Designing an antibody Fv against an archaeal DUF362 protein

The target is a DUF362 domain-containing protein from a Thermoprotei archaeon: MSAVPVYICRRGRAESLAKRLSKTLSCELTVKKPLEFIREVLKGKPEYRLVLVKNVSTFLNSDYGEPLEALTWLKRAIRKLRESTIILEVGEFRLELPELTQVTVEGLPIGFRDWKGTRDLKEYYNIKPADCIRVIVT

The starting Fv, numbered sequentially along each chain: VH: QVQLVQSGAEVQKPGASVKVSCKASGYNFTSRSLNWVRQATGQGLEWMGWMRVKKGNAGYAQKFQGRVTLTRNTSISTAYMELTSLRSEDTAVYYCATKDYRHEDSYFAFHYWGQGTLVTVSS VL: DIQLTQSPSSLSASVGDSVTITCRASQGEEQEYAWYQQRPGKVPEVLIYAVSKLASGVPSRFSGSGSGTDFTLTISSLQPEDVATYYCQKKFLAIATFGQGTRLEIK

A model of the two together, with the target as the first chain:
Amino acid sequence: MSAVPVYICRRGRAESLAKRLSKTLSCELTVKKPLEFIREVLKGKPEYRLVLVKNVSTFLNSDYGEPLEALTWLKRAIRKLRESTIILEVGEFRLELPELTQVTVEGLPIGFRDWKGTRDLKEYYNIKPADCIRVIVT
Amino acid sequence: QVQLVQSGAEVQKPGASVKVSCKASGYNFTSRSLNWVRQATGQGLEWMGWMRVKKGNAGYAQKFQGRVTLTRNTSISTAYMELTSLRSEDTAVYYCATKDYRHEDSYFAFHYWGQGTLVTVSS
Amino acid sequence: DIQLTQSPSSLSASVGDSVTITCRASQGEEQEYAWYQQRPGKVPEVLIYAVSKLASGVPSRFSGSGSGTDFTLTISSLQPEDVATYYCQKKFLAIATFGQGTRLEIK
Repeated sequence: MSAVPVYICRRGRAESLAKRLSKTLSCELTVKKPLEFIREVLKGKPEYRLVLVKNVSTFLNSDYGEPLEALTWLKRAIRKLRESTIILEVGEFRLELPELTQVTVEGLPIGFRDWKGTRDLKEYYNIKPADCIRVIVT
Repeated sequence: QVQLVQSGAEVQKPGASVKVSCKASGYNFTSRSLNWVRQATGQGLEWMGWMRVKKGNAGYAQKFQGRVTLTRNTSISTAYMELTSLRSEDTAVYYCATKDYRHEDSYFAFHYWGQGTLVTVSS
Repeated sequence: DIQLTQSPSSLSASVGDSVTITCRASQGEEQEYAWYQQRPGKVPEVLIYAVSKLASGVPSRFSGSGSGTDFTLTISSLQPEDVATYYCQKKFLAIATFGQGTRLEIK
């Protein structure tokens, strides 16, 4: 029900997009580590307009938790920020053709495993793979 | 049917080490983490640590840092907990446990438990 | 580290009574809570997960609720087979913590 679109960007590209959006939208950029982001949002601090979450791939593969658990917590935080623009910085991701709905972060499918039935990323977004991809977190 | 079968009871002297095995069946062994929990006689449950089976990395409760090592052998679907420098207070039943991955909400509880392995540490 | 404190440490009640066990966390972060039953001589079994969801095969007389730092397990219409020690557990990412346990006896 609560589908929240987010940007997933490679390191470097994430910071570039964040700065461009901050200027274009005339809003303040908030930069967080994944654990900080999760804790602050879940405690009820939903005032971010534009947020960059750095090093998501490292967080998902860390000793903090099994990747599916870590991803679940991240998605819960994202769902709470329905009106915010959220950029996730990852180290590696693999984007197949736009008409294929598989996005992975270090071998883990994100967004689309929990979105079952979402097949056409192009229908929802005009995404340029060289910059970032935009996905829906359900 | 998910099943966790542990090695038999052990008796050890102080200063020695013990290695408890946990053999999994009924699911893809590398698709789930394994957790270890112990319980001294008449006492409560104590979480010791977890292992991400696919990568083989582990995390430990602070109390057990430096004395516990979690490992696995994926070819035989078996995880191991090794506890070193044993003391009498390490006398406990040791359990392996795993989660139910059928939906997101069940990731956070241990739905499946091994039968337990009694480790007795006595002089 | 987050600590869990259960109340009471033990209790004695009659068949048919309604009993409540409370679990309090030292910090108020959102966390997933579970409740486990351990009958004498048996391994622990999950009763409740995700704060309020019954595990498969658990009678509906068991219920869980709570938010923030305070979580409760309620057993309505207590039965003789409910003699056990009950543990709360919270989990955030990989870290799990158990409460110290509550022994329930039937008088």

All structures and binding outcomes here are computed predictions, not measurements.

1. What happens with VH Arg52Asn and VL Glu32Asp? Arg52 rests against target Pro67, while Glu32 lies against target Trp73 and forms a salt bridge with Arg76. Result: computed binding is about level with the starting design, which remains the reference. Asp32 keeps the salt bridge, Asn52 only grazes target Glu66, and VH Ser33 loses a hydrogen bond to that glutamate. The lost contacts seem dispensable in this combination.

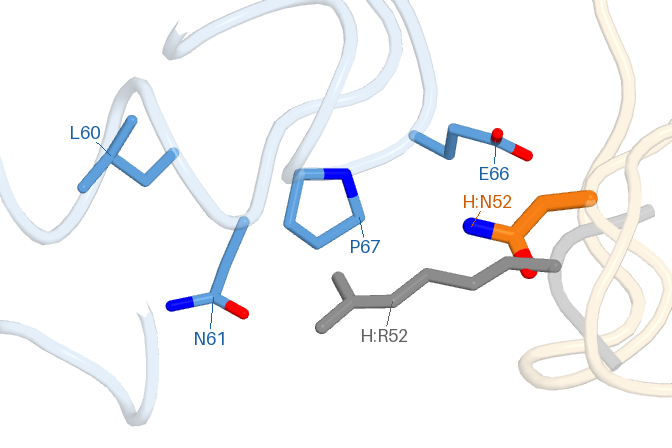
VH Arg52Asn near target Asn61, Glu66 and Pro67, with the old side chain in gray, the new one in orange and the target in blue. Dashes in these pictures mark polar contacts in a single prediction; a bond that most other predictions lack is treated as absent in the text.

2. How does VH Tyr107Glu fare, replacing a CDR-H3 ring that leans on target Leu68? Result: the mutant ranks worse. Glu107 only brushes target Glu69 and Thr72, VH Phe108 loses its packing with Glu69, and VL Glu30 loses its salt bridge to target Lys80. Placing a negative charge near Glu69 is a plausible cause.

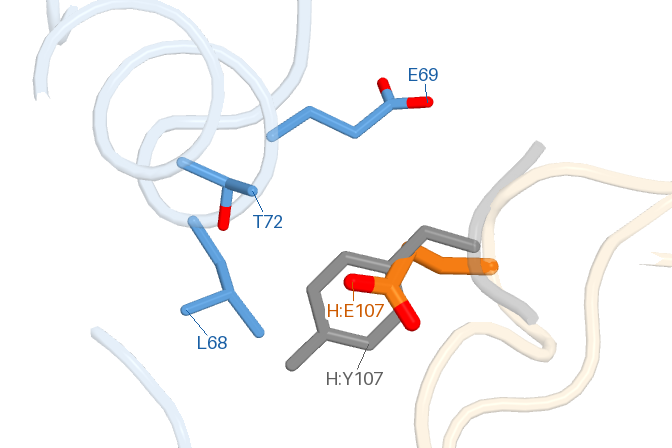
VH Tyr107Glu with target Leu68, Glu69 and Thr72.

3. What about VH Arg52Ser with VL Glu29Ile? The old side chains touch target Pro67 and Lys43, respectively. Result: the prediction hardly moves, and neither mutation is kept. Ser52 makes only a glancing contact with target Glu66, while Ile29 settles against target Leu42 and Trp73. A hydrophobic gain may offset a loss, or both changes may matter little.

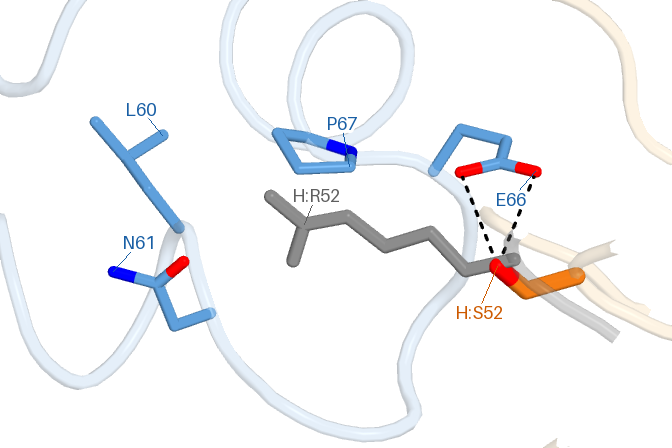
VH Arg52Ser near target Asn61, Glu66 and Pro67.

4. What do VH Phe108Leu and VL Leu93Gln do together? Phe108 contacts target Glu69, Thr72 and Trp73, and Leu93 sits among target Tyr64, Ala70 and Trp73. Result: the pair is predicted to destabilize the complex. The modelled pose is too uncertain for new contacts to be read. Removing an aromatic ring and making a leucine polar could both erode the packing around Trp73, but their effects cannot be separated.

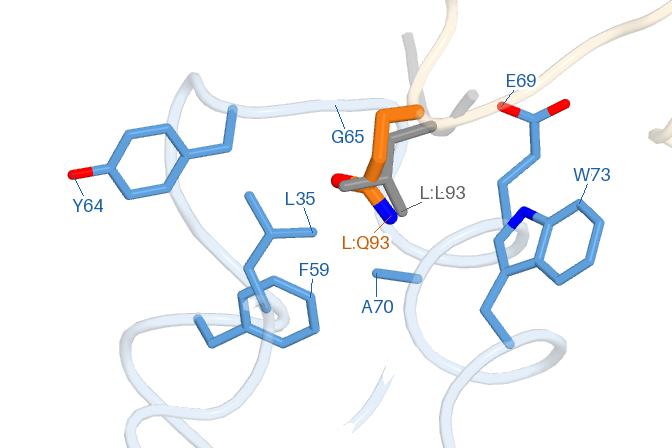
VL Leu93Gln with target Phe59, Tyr64, Ala70 and Trp73.

5. Where do VH Asp105Thr and VL Gln31Gly lead? Asp105 has a salt bridge to target Arg76, and Gln31 just reaches target Trp73. Result: the mutant comes out ahead in the prediction and becomes the reference. Thr105 only skims Arg76, Gly31 stays marginal to Trp73, and VL Glu30 loses its salt bridge to target Lys80. These contacts do not explain the gain. Glycine might let CDR-L1 relax, though neither mutation is tested alone.

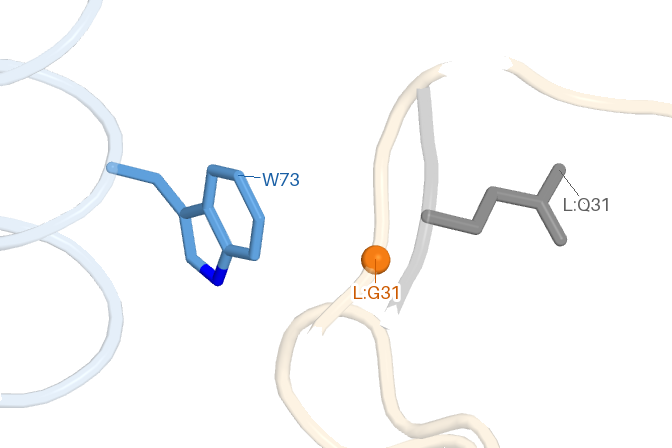
VL Gln31Gly beside target Trp73.

6. What follows from VH Ser31Tyr, Ser33Arg and Lys55Glu? Ser31 has no stable target contact, Ser33 hydrogen-bonds to target Glu66, and Lys55 grazes target Asn61. Result: the mutant ranks alongside the reference and is set aside. Tyr31 and Glu55 find no lasting partner. Arg33 keeps the backbone hydrogen bond to Glu66 and bonds to the backbone of target Ser62 and Gly65. VH Tyr107 gains a hydrogen bond to target Thr72, while VH Trp50 and Glu104 lose packing, so the changes may cancel.

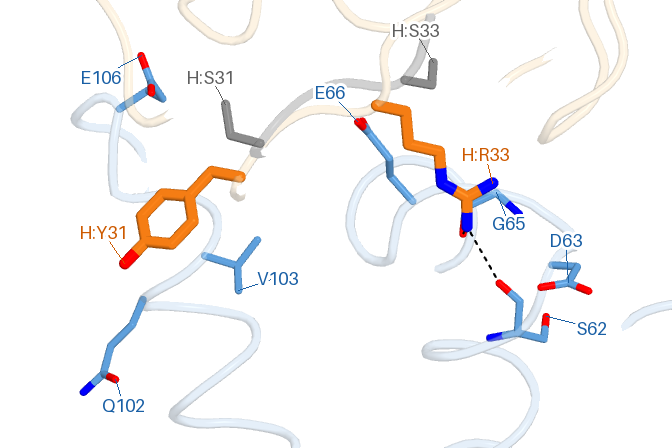
VH Ser33Arg and Ser31Tyr, with target residues including Ser62, Gly65 and Glu66.

7. How do VH Arg52Tyr, VH Glu104Tyr and VL Leu93Ile combine? Arg52 now hydrogen-bonds to the target backbone at Asn61, Ser62 and Gly65. Glu104 bonds to target Thr72 and pairs with Lys75 and Arg79, and Leu93 touches target Tyr64, Ala70 and Trp73. Result: computed binding is essentially unchanged, so the reference stands. Tyr52 lies against target Glu66 and Pro67, Tyr104 has no regular contact, and Ile93 meets target Phe59, Tyr64 and Trp73. The lost polar contacts may be worth little, or the new packing may compensate.

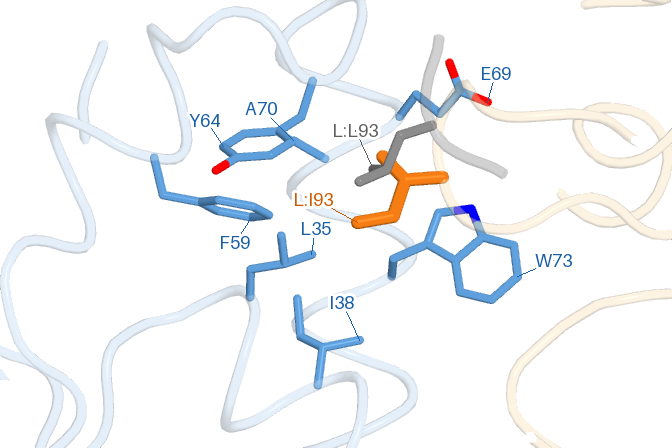
VL Leu93Ile among target Phe59, Tyr64, Ala70 and Trp73.

8. What if VH Tyr107Glu comes with VL Glu29Pro and Phe92Tyr? Tyr107 rests on target Leu68, Glu29 brushes target Leu42 and Lys43, and Phe92 fits against target Leu35, Ile38 and Trp73. Result: this mutant scores below the reference. Glu107 has no stable partner, Pro29 contacts Lys43, and Tyr92 trades Leu35 for target Arg39. VH Tyr101 also lets go of target Glu66. Tyr107Glu is a likely contributor, having already ranked worse alone, so the VL mutations are hard to judge.

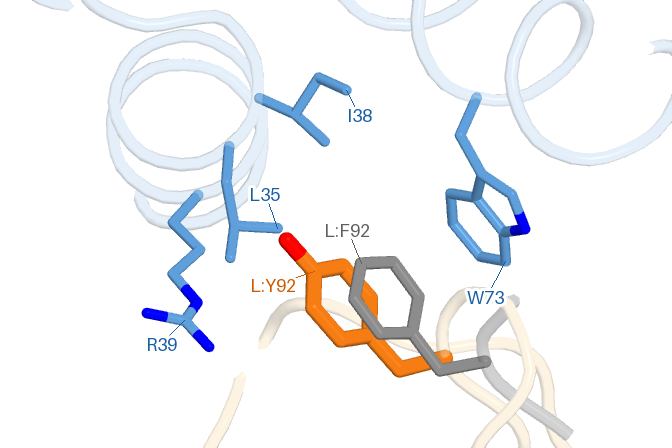
VL Phe92Tyr with target Leu35, Ile38, Arg39 and Trp73.

9. What does VL Gly31Pro do, at a position that scarcely reaches target Trp73? Result: computed binding goes down. Pro31 makes no lasting contact, but there is little to lose here. The cost more likely lies in the loop's shape, since proline restricts the backbone where glycine leaves it free.

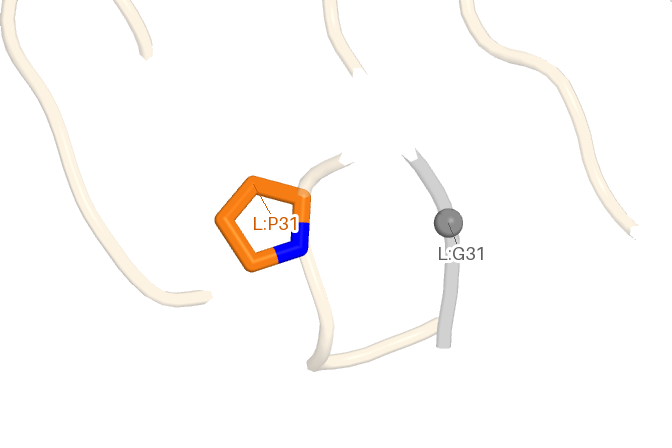
VL Gly31Pro, with the old binder laid onto the new pose and no target residue near enough to draw.

10. How does the complex respond to VL Glu30Ile? In the reference, this glutamate forms a salt bridge with target Arg39. Result: the mutation is predicted to stabilize the complex and is carried forward. Ile30 nestles against target Arg39, Leu42 and Lys43. Arginine and lysine have long hydrocarbon stems, and with the leucine they probably offer a hydrophobic patch that is worth more than the charge pair.

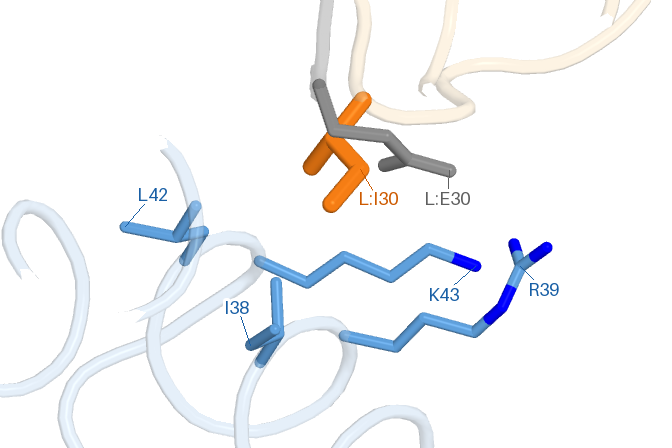
VL Glu30Ile with target Ile38, Arg39, Leu42 and Lys43.

11. What comes of VH Lys55Arg, where the lysine lightly touches target Asn61? Result: the prediction is a near tie, and lysine stays. Arginine makes the same faint contact, so the swap appears to keep the charge while adding nothing.

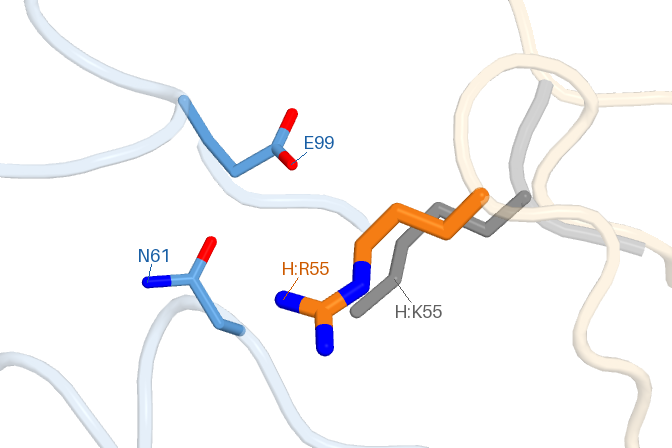
VH Lys55Arg near target Asn61 and Glu99.

12. How does VH Glu104Gln fare with VL Gly31Met and Leu93Trp? Glu104 leans on target Thr72, Gly31 grazes target Trp73, and Leu93 sits among target Phe59, Tyr64, Ala70 and Trp73. Result: the mutant comes out far behind in the prediction. Gln104 loses contact and Met31 remains peripheral. Trp93 extends to target Leu35 and Glu69, but VL Glu32 loses its packing with target Trp73 and Arg76, as does VL Phe92 with target Ile38. The bulky indole may displace its neighbors, although losing Gly31 could also matter.

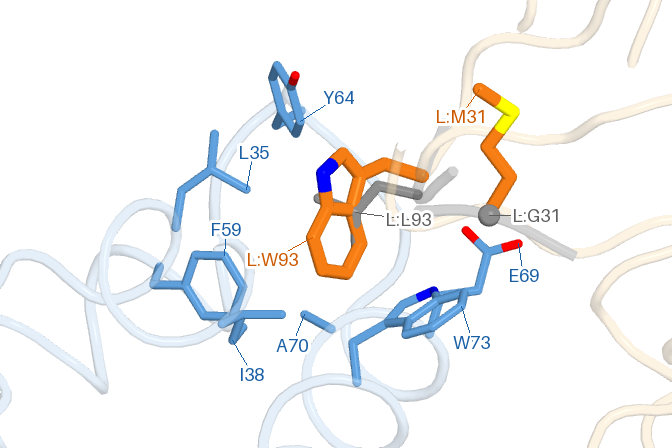
VL Leu93Trp and Gly31Met, with target residues including Leu35, Phe59, Tyr64 and Trp73.

13. What does VH Arg52Ser do on its own? Here the arginine hydrogen-bonds to the backbone of target Asn61 and touches Pro67. Result: it scores about the same as the reference and is not adopted. Ser52 has no persistent contact, while VH Tyr107 gains packing with target Glu69. As the earlier replacements also suggest, position 52 seems tolerant.

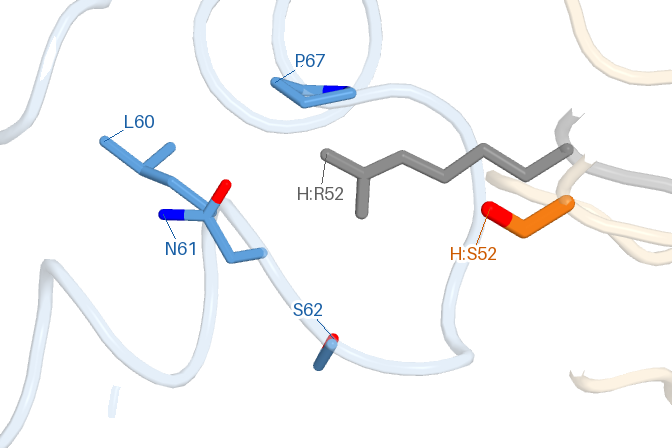
VH Arg52Ser near target Asn61, Ser62 and Pro67.

14. What happens when VH Lys55Arg and Tyr107Ser join VL Lys91Ser? Lys55 skims target Asn61, Tyr107 rests on target Leu68, and Lys91 forms a salt bridge with target Glu69. Result: computed binding goes up, making this the reference. Arg55 hydrogen-bonds to the Asn61 backbone, while Ser107 only brushes Glu69 and Ser91 grazes target Trp73. VH Arg52 takes over the salt bridge to target Glu66 from VH Lys99, and VH Tyr101 loses its hydrogen bond to Glu66 but gains packing with Glu69. Since Lys55Arg alone is neutral, the smaller side chains may let the loops reseat, though no single mutation can take the credit.

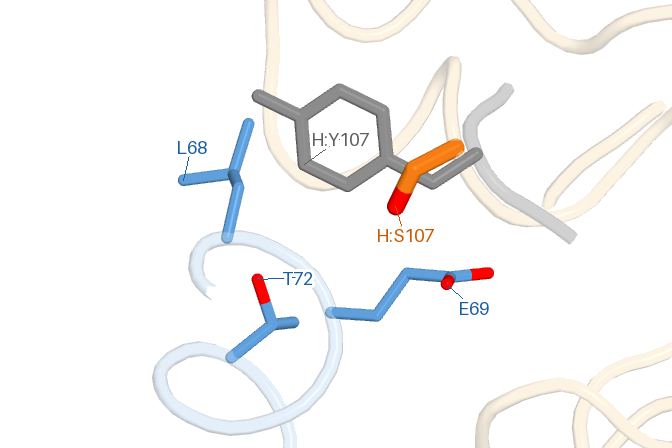
VH Tyr107Ser with target Leu68, Glu69 and Thr72.

Mutant 14 is the best design overall and ranks far better than the start, with a confidently predicted interface. It carries VH Lys55Arg, Asp105Thr and Tyr107Ser, plus VL Glu30Ile, Gln31Gly and Lys91Ser.

Its sequence: VH: QVQLVQSGAEVQKPGASVKVSCKASGYNFTSRSLNWVRQATGQGLEWMGWMRVKRGNAGYAQKFQGRVTLTRNTSISTAYMELTSLRSEDTAVYYCATKDYRHETSSFAFHYWGQGTLVTVSS VL: DIQLTQSPSSLSASVGDSVTITCRASQGEIGEYAWYQQRPGKVPEVLIYAVSKLASGVPSRFSGSGSGTDFTLTISSLQPEDVATYYCQKSFLAIATFGQGTRLEIK

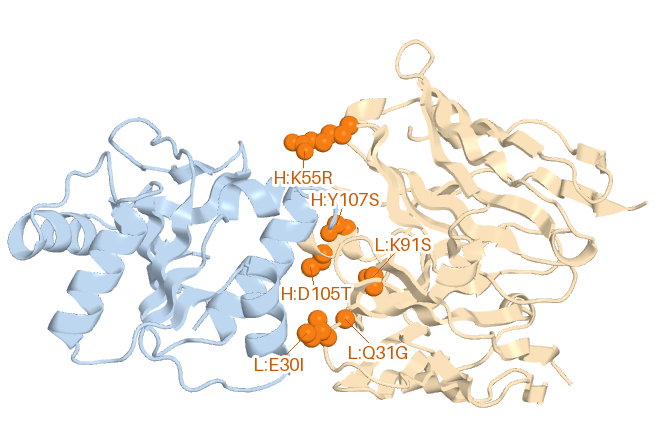
The whole final complex, with the target in pale blue, the binder in pale orange and the side chains that differ from the start as orange spheres.

So what does this target want from a binder? The predictions favor hydrophobic side chains around target Trp73, supplied by VH Phe108 and VL Ile30, Phe92 and Leu93. The clearest single gain is isoleucine at VL 30, against target Arg39, Leu42 and Lys43. At VL 93, a medium aliphatic side chain, leucine or isoleucine, appears to fit.

Polar contacts complete the modelled interface. Along the target's loop, VH Ser33 hydrogen-bonds to Glu66, VH Asn57 to Asp63 and the VL Ala94 backbone to Tyr64, with the rings of VH Trp50 and Tyr101 packed alongside. VH Lys99 pairs with target Glu69, and an acid at VL 32 with target Arg76. Most of these positions are never varied, while VH 52 and 104 appear to tolerate change.

The predictions also favor glycine at VL 31 and serine at VH 107 and VL 91, each introduced in combination. They disfavor glutamate at VH 107, proline at VL 31, and the combinations that put glutamine or tryptophan at VL 93, the former also removing the VH Phe108 ring. A salt bridge is not in itself a reason to keep a residue: every mutant carried forward gives one up.